The target is an Ecp2 effector protein domain-containing protein from Sordariomycetes.

Target sequence: MHASRTFTSIALALFGAQAANAWLLEFWGTQSNCAKQGNSAADNSAGGLSGDSNSCMMAYYDLKAMKVTEWDDKCTVKVYAGDSLDCRGEVIYEKTKEEAKDDGELADSEDGAYMCLTGLAGHPGPYYASYEC

Starting minibinder sequence: MEKELSEEEIVEKIKKHAKRFDEEREKGVKKVLEVLKKHYSDEDLKEAFEFLLEKSEKYGLEEAYELLKKYFPEEKAEIAKQVYQLLQIVLNN

Predicted starting complex, target first:
């Protein structure tokens, strides 16, 4: 019976799988560029499973750049600002991935693994975001 | 019990708990506190901050938040949520 070795391998695989393939929003208020992989950490982040909505998350006190990883095709990213809390402020950004790409707002990456949104600054904070599927 | 929220007192308590708390993050916290004070009483905000910071040392912030939700009446659930969200940012950086 080889259950103990198989059990150990399954546990390692499950842990690794839990870290893969989910949408992630990363927020920078301290810089106007998204960090490349392996660079400085975001000022805040929030994520979820593919296709799962998050109706409101706090982005950061200010927002100069936002990185969207694994952006689901049918899901809308919204950003809220204007001296209000909990996604009650003015919607200052509202696009699907296709709309953002069509407007030329997505930064190209060599592997296409992420999209970096800039031009979000200039509003009273704090900033909030939603991921609506 | 003090009824006024002292921004300096809250910032000092956060500084004791945060791994990284520079001048820019302090400015950000103060900005969010200004907005929170427009919507909620100083007494409720102070209670929420003190509860979460104190309990997070023993249980971690996530569990402290679950305890706060049980401690606060339903009408104060939004205050608990907003303070928790701010602390997630400052304590996890």
């Amino acid at each position: 019976m080889h259950a103990s070795r198989t059990f150990t391998s399954i546990a390692l695989a499950l842990f690794g799988a839990q870290a893969a393939n989910a949408w992630l929003l990363e927020f920078w208020g301290t810089q106007s560029n998204c960090a490349k992989q392996g660079n400085s950490a975001a000022d805040n982040s929030a994520g979820g499973l593919s296709g799962d909505s998050n109706s409101c998350m706090m982005a950061y006190y200010d927002l100069k750049a936002m990185k969207v990883t694994e952006w689901d095709d049918k899901c809308t990213v919204k950003v809220y600002a204007g001296d209000s809390l909990d996604c009650r402020g003015e919607v200052i950004y509202e696009k699907t991935k296709e709309e953002a790409k069509d407007d030329g707002e997505l930064a190209d990456s060599e592997d296409g693994a992420y999209m970096c949104l800039t031009g979000l600054a200039g509003h009273p904070g704090p900033y909030y975001a939603s991921y609506e599927c | 019990m003090e009824k006024e929220l002292s921004e300096e007192e809250i910032v000092e308590k956060i500084k004791k708990h945060a791994k990284r708390f520079d001048e820019e993050r302090e400015k950000g916290v103060k900005k969010v506190l200004e907005v929170l004070k427009k919507h909620y009483s100083d007494e409720d905000l102070k209670e929420a901050f003190e509860f979460l910071l104190e309990k997070s040392e023993k249980y971690g912030l996530e569990e402290a938040y679950e305890l706060l939700k049980k401690y606060f009446p339903e009408e104060k659930a939004e205050i608990a949520k907003q303070v928790y969200q701010l602390l997630q940012i400052v304590l996890n950086n």

All structures and outcomes here are computed predictions of the interface, and none rests on an experiment.

## Variant 1: p.Ile89Lys

With p.Ile89Lys the modelled interface deteriorates, so the starting design remains the baseline. Ile89, on the binder's helix 5, sits against Asn44, Met58, Tyr60 and Tyr61 of the target. The lysine variant cannot be placed with confidence, probably because this largely hydrophobic patch is a poor home for a long, charged side chain.

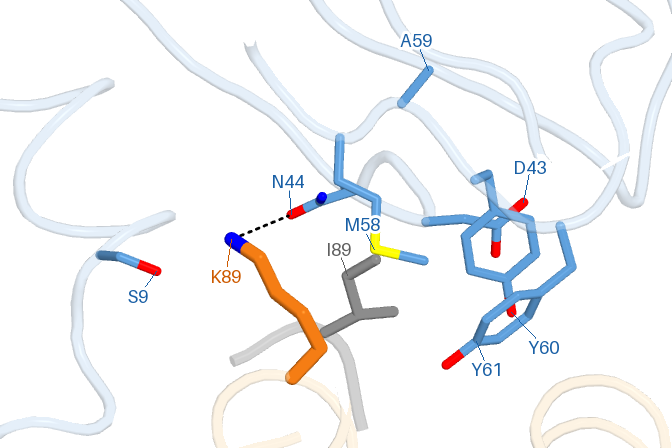
Close-up of p.Ile89Lys, with the old side chain in gray, the new one in orange and target residues, including Asn44, Met58, Tyr60 and Tyr61, in blue. Here and below, any dashes link polar atoms that lie close in one sampled model; the text goes by what most predictions agree on, which may be fewer bonds.

## Variant 2: p.Gln85Val

The substitution p.Gln85Val leaves the modelled interaction about the same and is not kept. Glutamine and valine at this helix 5 position both rest on the target's Met58, which suggests that a small nonpolar side chain is enough for that contact.

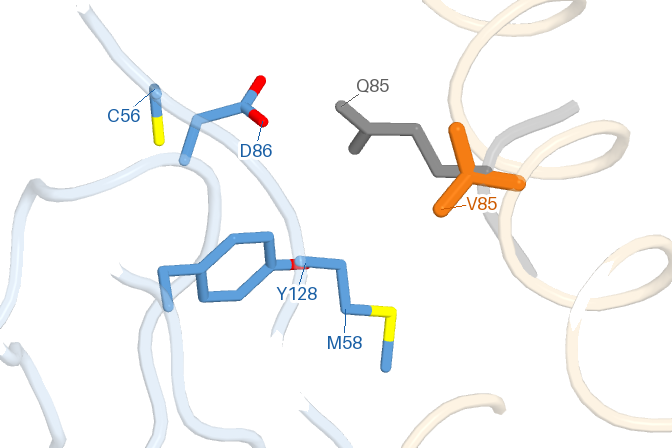
The site of p.Gln85Val, with target residues Cys56, Met58, Asp86 and Tyr128.

## Variant 3: p.Tyr65Phe

The p.Tyr65Phe variant is much the same predicted binder as the baseline, which stays. Position 65 lies on the binder's helix 4, and neither ring makes a consistent contact with the target, so removing the hydroxyl takes nothing evident from the interface.

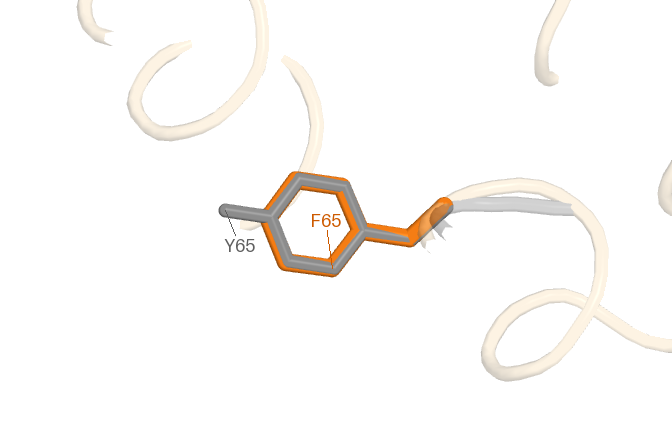
A view of p.Tyr65Phe with the old binder laid onto the new pose and no target residue near enough to draw.

## Variant 4: p.Glu24Asn

The modelled interaction gets weaker with p.Glu24Asn, and the substitution is dropped. Glu24 on the binder's helix 2 lies against the target's Thr30, whereas the asparagine variant has no reliable pose. Asparagine is both shorter and uncharged, and this variant alone cannot say which difference matters.

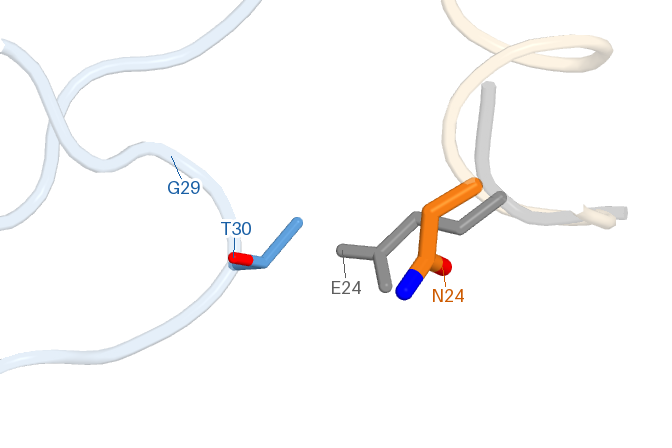
The p.Glu24Asn variant laid onto the baseline pose, beside target Gly29 and Thr30.

## Variant 5: p.Lys81Met

Introducing p.Lys81Met gives a poorer predicted binder, so lysine stays. From helix 5, the binder's Lys81 forms a salt bridge with the target's Asp86. Methionine has a similar reach but no charge, and losing that pairing plausibly explains why the variant's position on the target becomes uncertain.

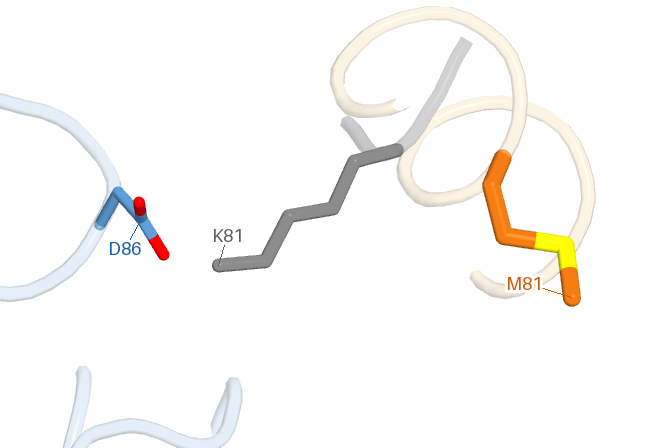
The p.Lys81Met variant superposed on the baseline pose, with target Asp86.

## Variant 6: p.Glu24Gln

With p.Glu24Gln the modelled interface holds steady, and the baseline is unchanged. Glutamine meets the target's Thr30 just as glutamate does. Since it removes the charge while keeping the length, the earlier loss with asparagine more likely reflects the shorter side chain, or its lower helix propensity.

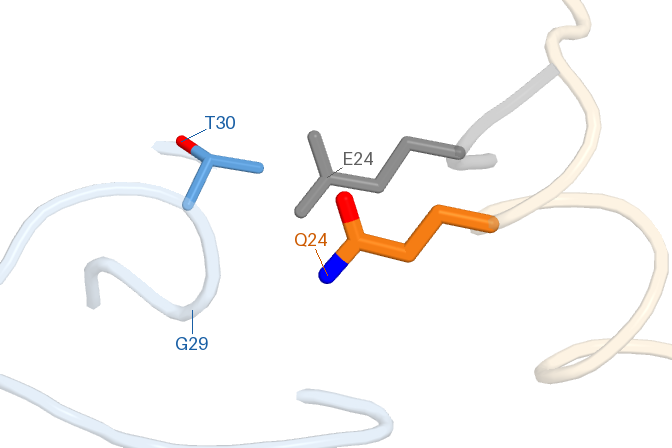
The site of p.Glu24Gln, next to target Gly29 and Thr30.

## Variant 7: p.Tyr40Met

The modelled interaction is essentially unchanged by p.Tyr40Met, which is not carried forward. Tyr40, in a binder loop, only grazes the target's Leu85, and methionine does likewise. So marginal a contact apparently has no special need for an aromatic ring.

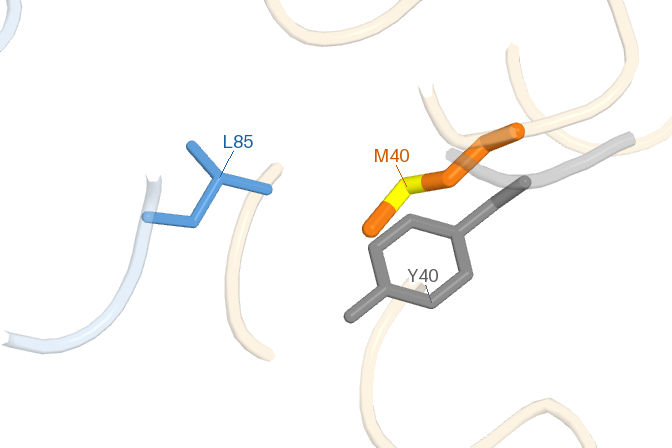
Close-up of p.Tyr40Met with target Leu85.

## Variant 8: p.Lys38Gln

The substitution p.Lys38Gln yields a comparable predicted binder, and the baseline stands. Lys38 on the binder's helix 2 makes a salt bridge with the target's Asp83, which glutamine merely brushes. This charge pair seems to contribute less than the one made by binder Lys81, perhaps because water competes for it more effectively.

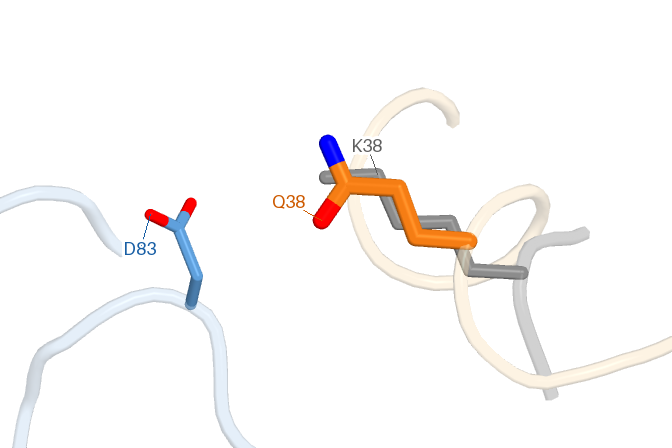
Close-up of p.Lys38Gln with target Asp83.

## Variant 9: p.Ile89Val

After p.Ile89Val the modelled interface is about as good as before, and isoleucine is retained. Valine still reaches the target's Asn44, Met58, Tyr60 and Tyr61, although elsewhere binder His39 loses its packing against target Leu85. The patch appears to accept a smaller side chain that remains hydrophobic and beta-branched.

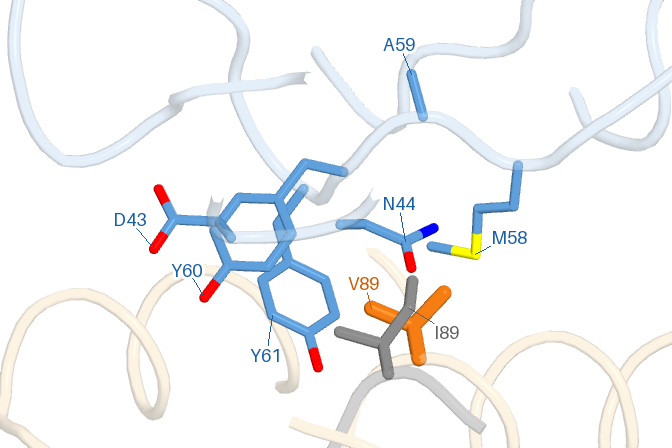
The site of p.Ile89Val among target residues including Asn44, Met58, Tyr60 and Tyr61.

## Variant 10: p.Gly28Ile

The modelled interface deteriorates with p.Gly28Ile, so glycine is kept. Gly28 on the binder's helix 2 makes only glancing contact with the target's Tyr61, and with isoleucine no dependable docking arrangement emerges. The helix may pass too close to that ring to leave room for a bulky, branched side chain.

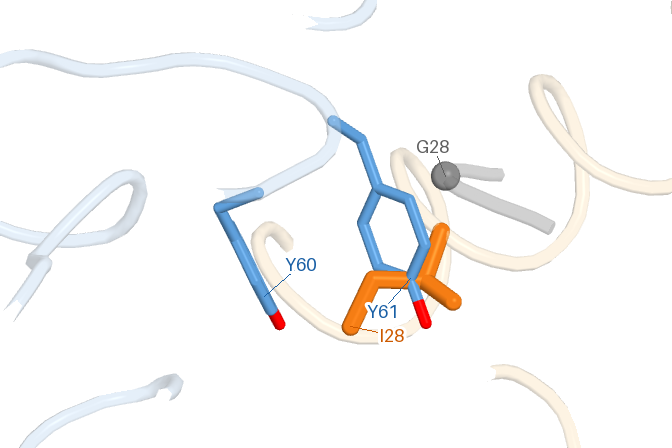
The p.Gly28Ile variant laid onto the baseline pose, with target Tyr60 and Tyr61.

## Variant 11: p.Val90Ile

Making p.Val90Ile has no appreciable effect on the strength of the modelled interaction, and it is not adopted. Either residue at this helix 5 position scarcely reaches the target's Tyr61. The added carbon brings no new packing, and the neighbouring binder residue Ile89 loses its own contact with that tyrosine.

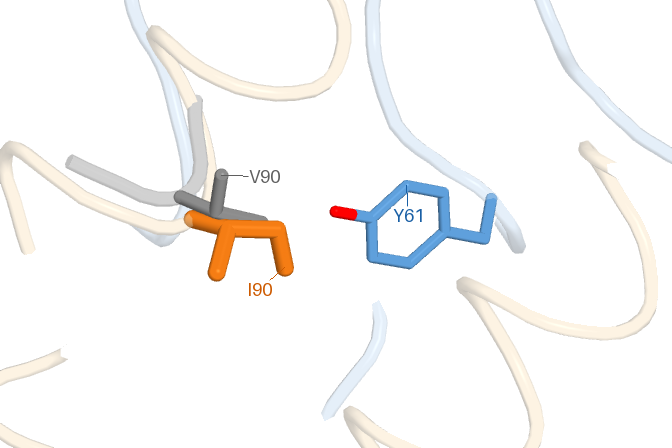
Close-up of p.Val90Ile beside target Tyr61.

## Variant 12: p.Arg25Asn

With p.Arg25Asn the modelled interface improves greatly, and this variant becomes the baseline. Arg25 on the binder's helix 2 forms a salt bridge with the target's Asp43. Asparagine gives that up and instead hydrogen bonds to target Tyr61, a residue on which both helix 2 and helix 5 lean. A short, neutral amide may let the helix settle better around this tyrosine, and it is less costly to immobilize than arginine. The comparison does not separate the benefit of the new bond from that of removing the arginine.

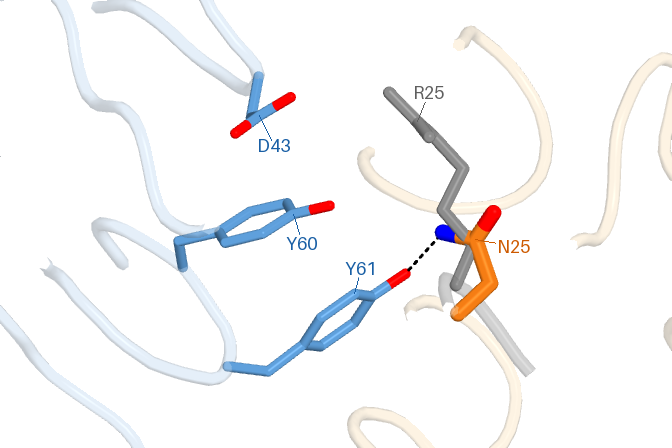
The site of p.Arg25Asn, with target Asp43, Tyr60 and Tyr61.

## Variant 13: p.Ile89Met

On the baseline carrying Asn25, p.Ile89Met produces a far poorer predicted binder and is discarded. Methionine touches the same target residues as isoleucine (Asn44, Met58, Tyr60 and Tyr61), while binder Val35 loses its contact with target Ser84. These contacts hardly explain so large a drop. Taken with the valine and lysine results, it suggests that the site prefers a compact, branched shape to a long, flexible one.

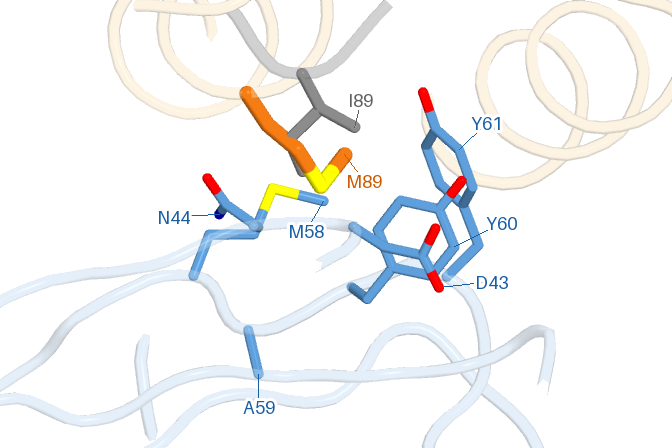
Close-up of p.Ile89Met with target residues including Asn44, Met58, Tyr60 and Tyr61.

## Variant 14: p.Leu86Lys

The modelled interaction gets much weaker with p.Leu86Lys, and leucine stays. Leu86 on the binder's helix 5 rests against the target's Tyr61, but the lysine variant finds no convincing pose. The likely cost is bringing a charge into nonpolar packing where it would have to shed water.

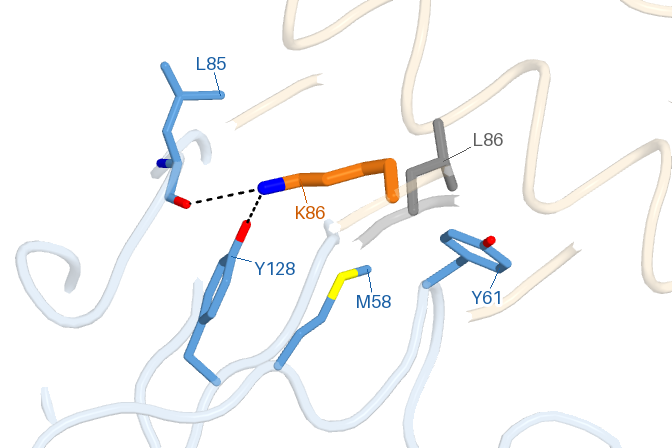
The site of p.Leu86Lys, with target Met58, Tyr61, Leu85 and Tyr128.

## Variant 15: p.Leu36Tyr

Under p.Leu36Tyr the modelled interface deteriorates sharply, leaving the baseline as it is. The binder's Leu36, on helix 2, makes a hydrophobic contact with the target's Leu85. With tyrosine the complex can no longer be predicted with confidence, possibly because the larger, rigid ring crowds the target or disturbs the binder's own helix packing.

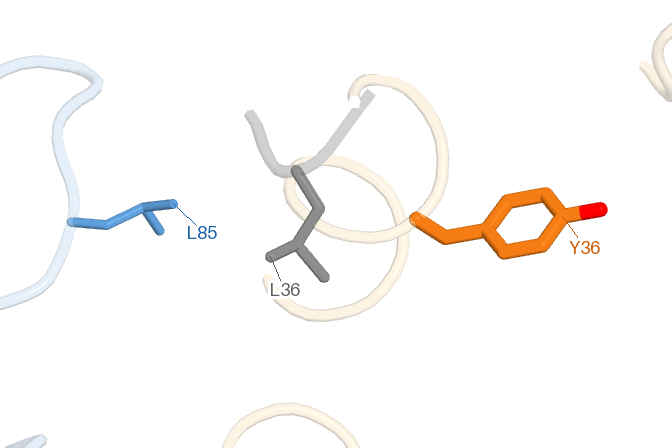
The p.Leu36Tyr variant superposed on the baseline pose, with target Leu85.

## Variant 16: p.Lys31His

The p.Lys31His variant is a better predicted binder and becomes the baseline, with Asn25 retained. Lys31 on the binder's helix 2 simply lies against the target's Gly125. Histidine preserves that packing and adds hydrogen bonds to the Gly125 backbone and to target Asp83. Its compact ring, with nitrogens on opposite sides, seems well suited to linking these target loops. On helix 5, binder Gln82 also gains packing against target Tyr128, and binder Leu86 against target Met58, hinting that the whole binder seats more snugly.

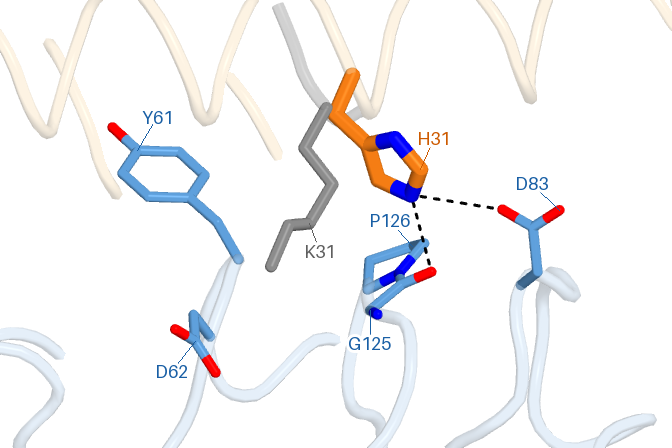
Close-up of p.Lys31His with target residues including Asp83, Gly125 and Pro126.

## Variant 17: p.Glu24Tyr

With p.Glu24Tyr the modelled interaction gets weaker, so glutamate remains. In this baseline, binder Glu24 only skims the target's Gly29, Thr30, Tyr60 and Tyr61, whereas tyrosine packs against Thr30, Tyr60 and Tyr61. Elsewhere, however, the salt bridge from binder Lys38 to target Asp83 disappears, as does the packing of binder Gln82 on target Tyr128 and of binder Leu86 on target Met58. The large ring may gain its local contacts by nudging the binder out of a better overall fit.

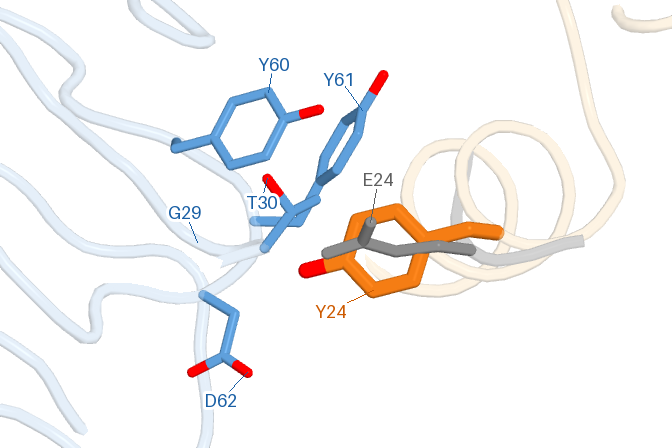
The site of p.Glu24Tyr, with target residues including Thr30, Tyr60 and Tyr61.

## The resulting design

The best design carries p.Arg25Asn/p.Lys31His. It is a far better predicted binder than the starting design, and its interface is modelled with confidence.

Final sequence: MEKELSEEEIVEKIKKHAKRFDEENEKGVKHVLEVLKKHYSDEDLKEAFEFLLEKSEKYGLEEAYELLKKYFPEEKAEIAKQVYQLLQIVLNN

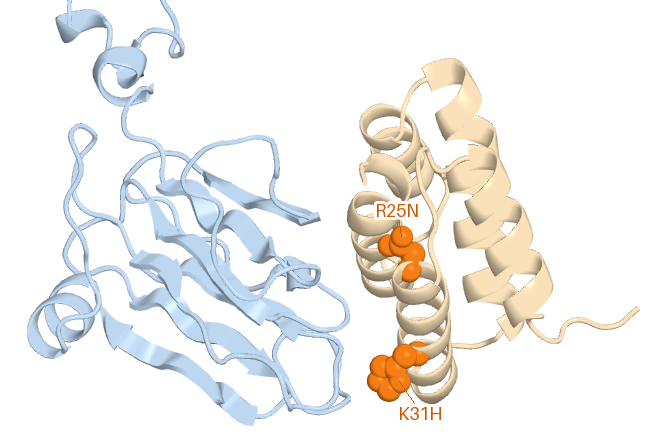
The whole final complex, with the target in pale blue, the binder in pale orange and the side chains changed by p.Arg25Asn/p.Lys31His as orange spheres.

## What this target wants from a binder

The predictions favor hydrophobic packing from helices 2 and 5, supported by well-placed polar side chains. On helix 5, binder position 89 suits isoleucine or valine against the target's Asn44, Met58, Tyr60 and Tyr61, and position 86 suits leucine against target Met58 and Tyr61. On helix 2, Leu36 meets target Leu85, while the untested Val29, Val32 and Val35 extend the nonpolar face across target Tyr61, Pro126 and Leu85.

Both predicted gains replace a long, basic binder residue with a more compact hydrogen-bonding one: asparagine at 25 for target Tyr61, and histidine at 31 for target Asp83 and the Gly125 backbone. Salt bridges differ in value. The models favor keeping binder Lys81 opposite target Asp86, tolerate glutamine in place of binder Lys38, and much prefer asparagine to the binder's salt-bridging Arg25.

On the binder, the predictions argue against lysine at 86 or 89, methionine at 81 or 89, and bulk such as isoleucine at 28 or tyrosine at 36. Position 24 does better with glutamate or glutamine than with asparagine or tyrosine, while the substitutions tried at 40, 65, 85 and 90 make little difference.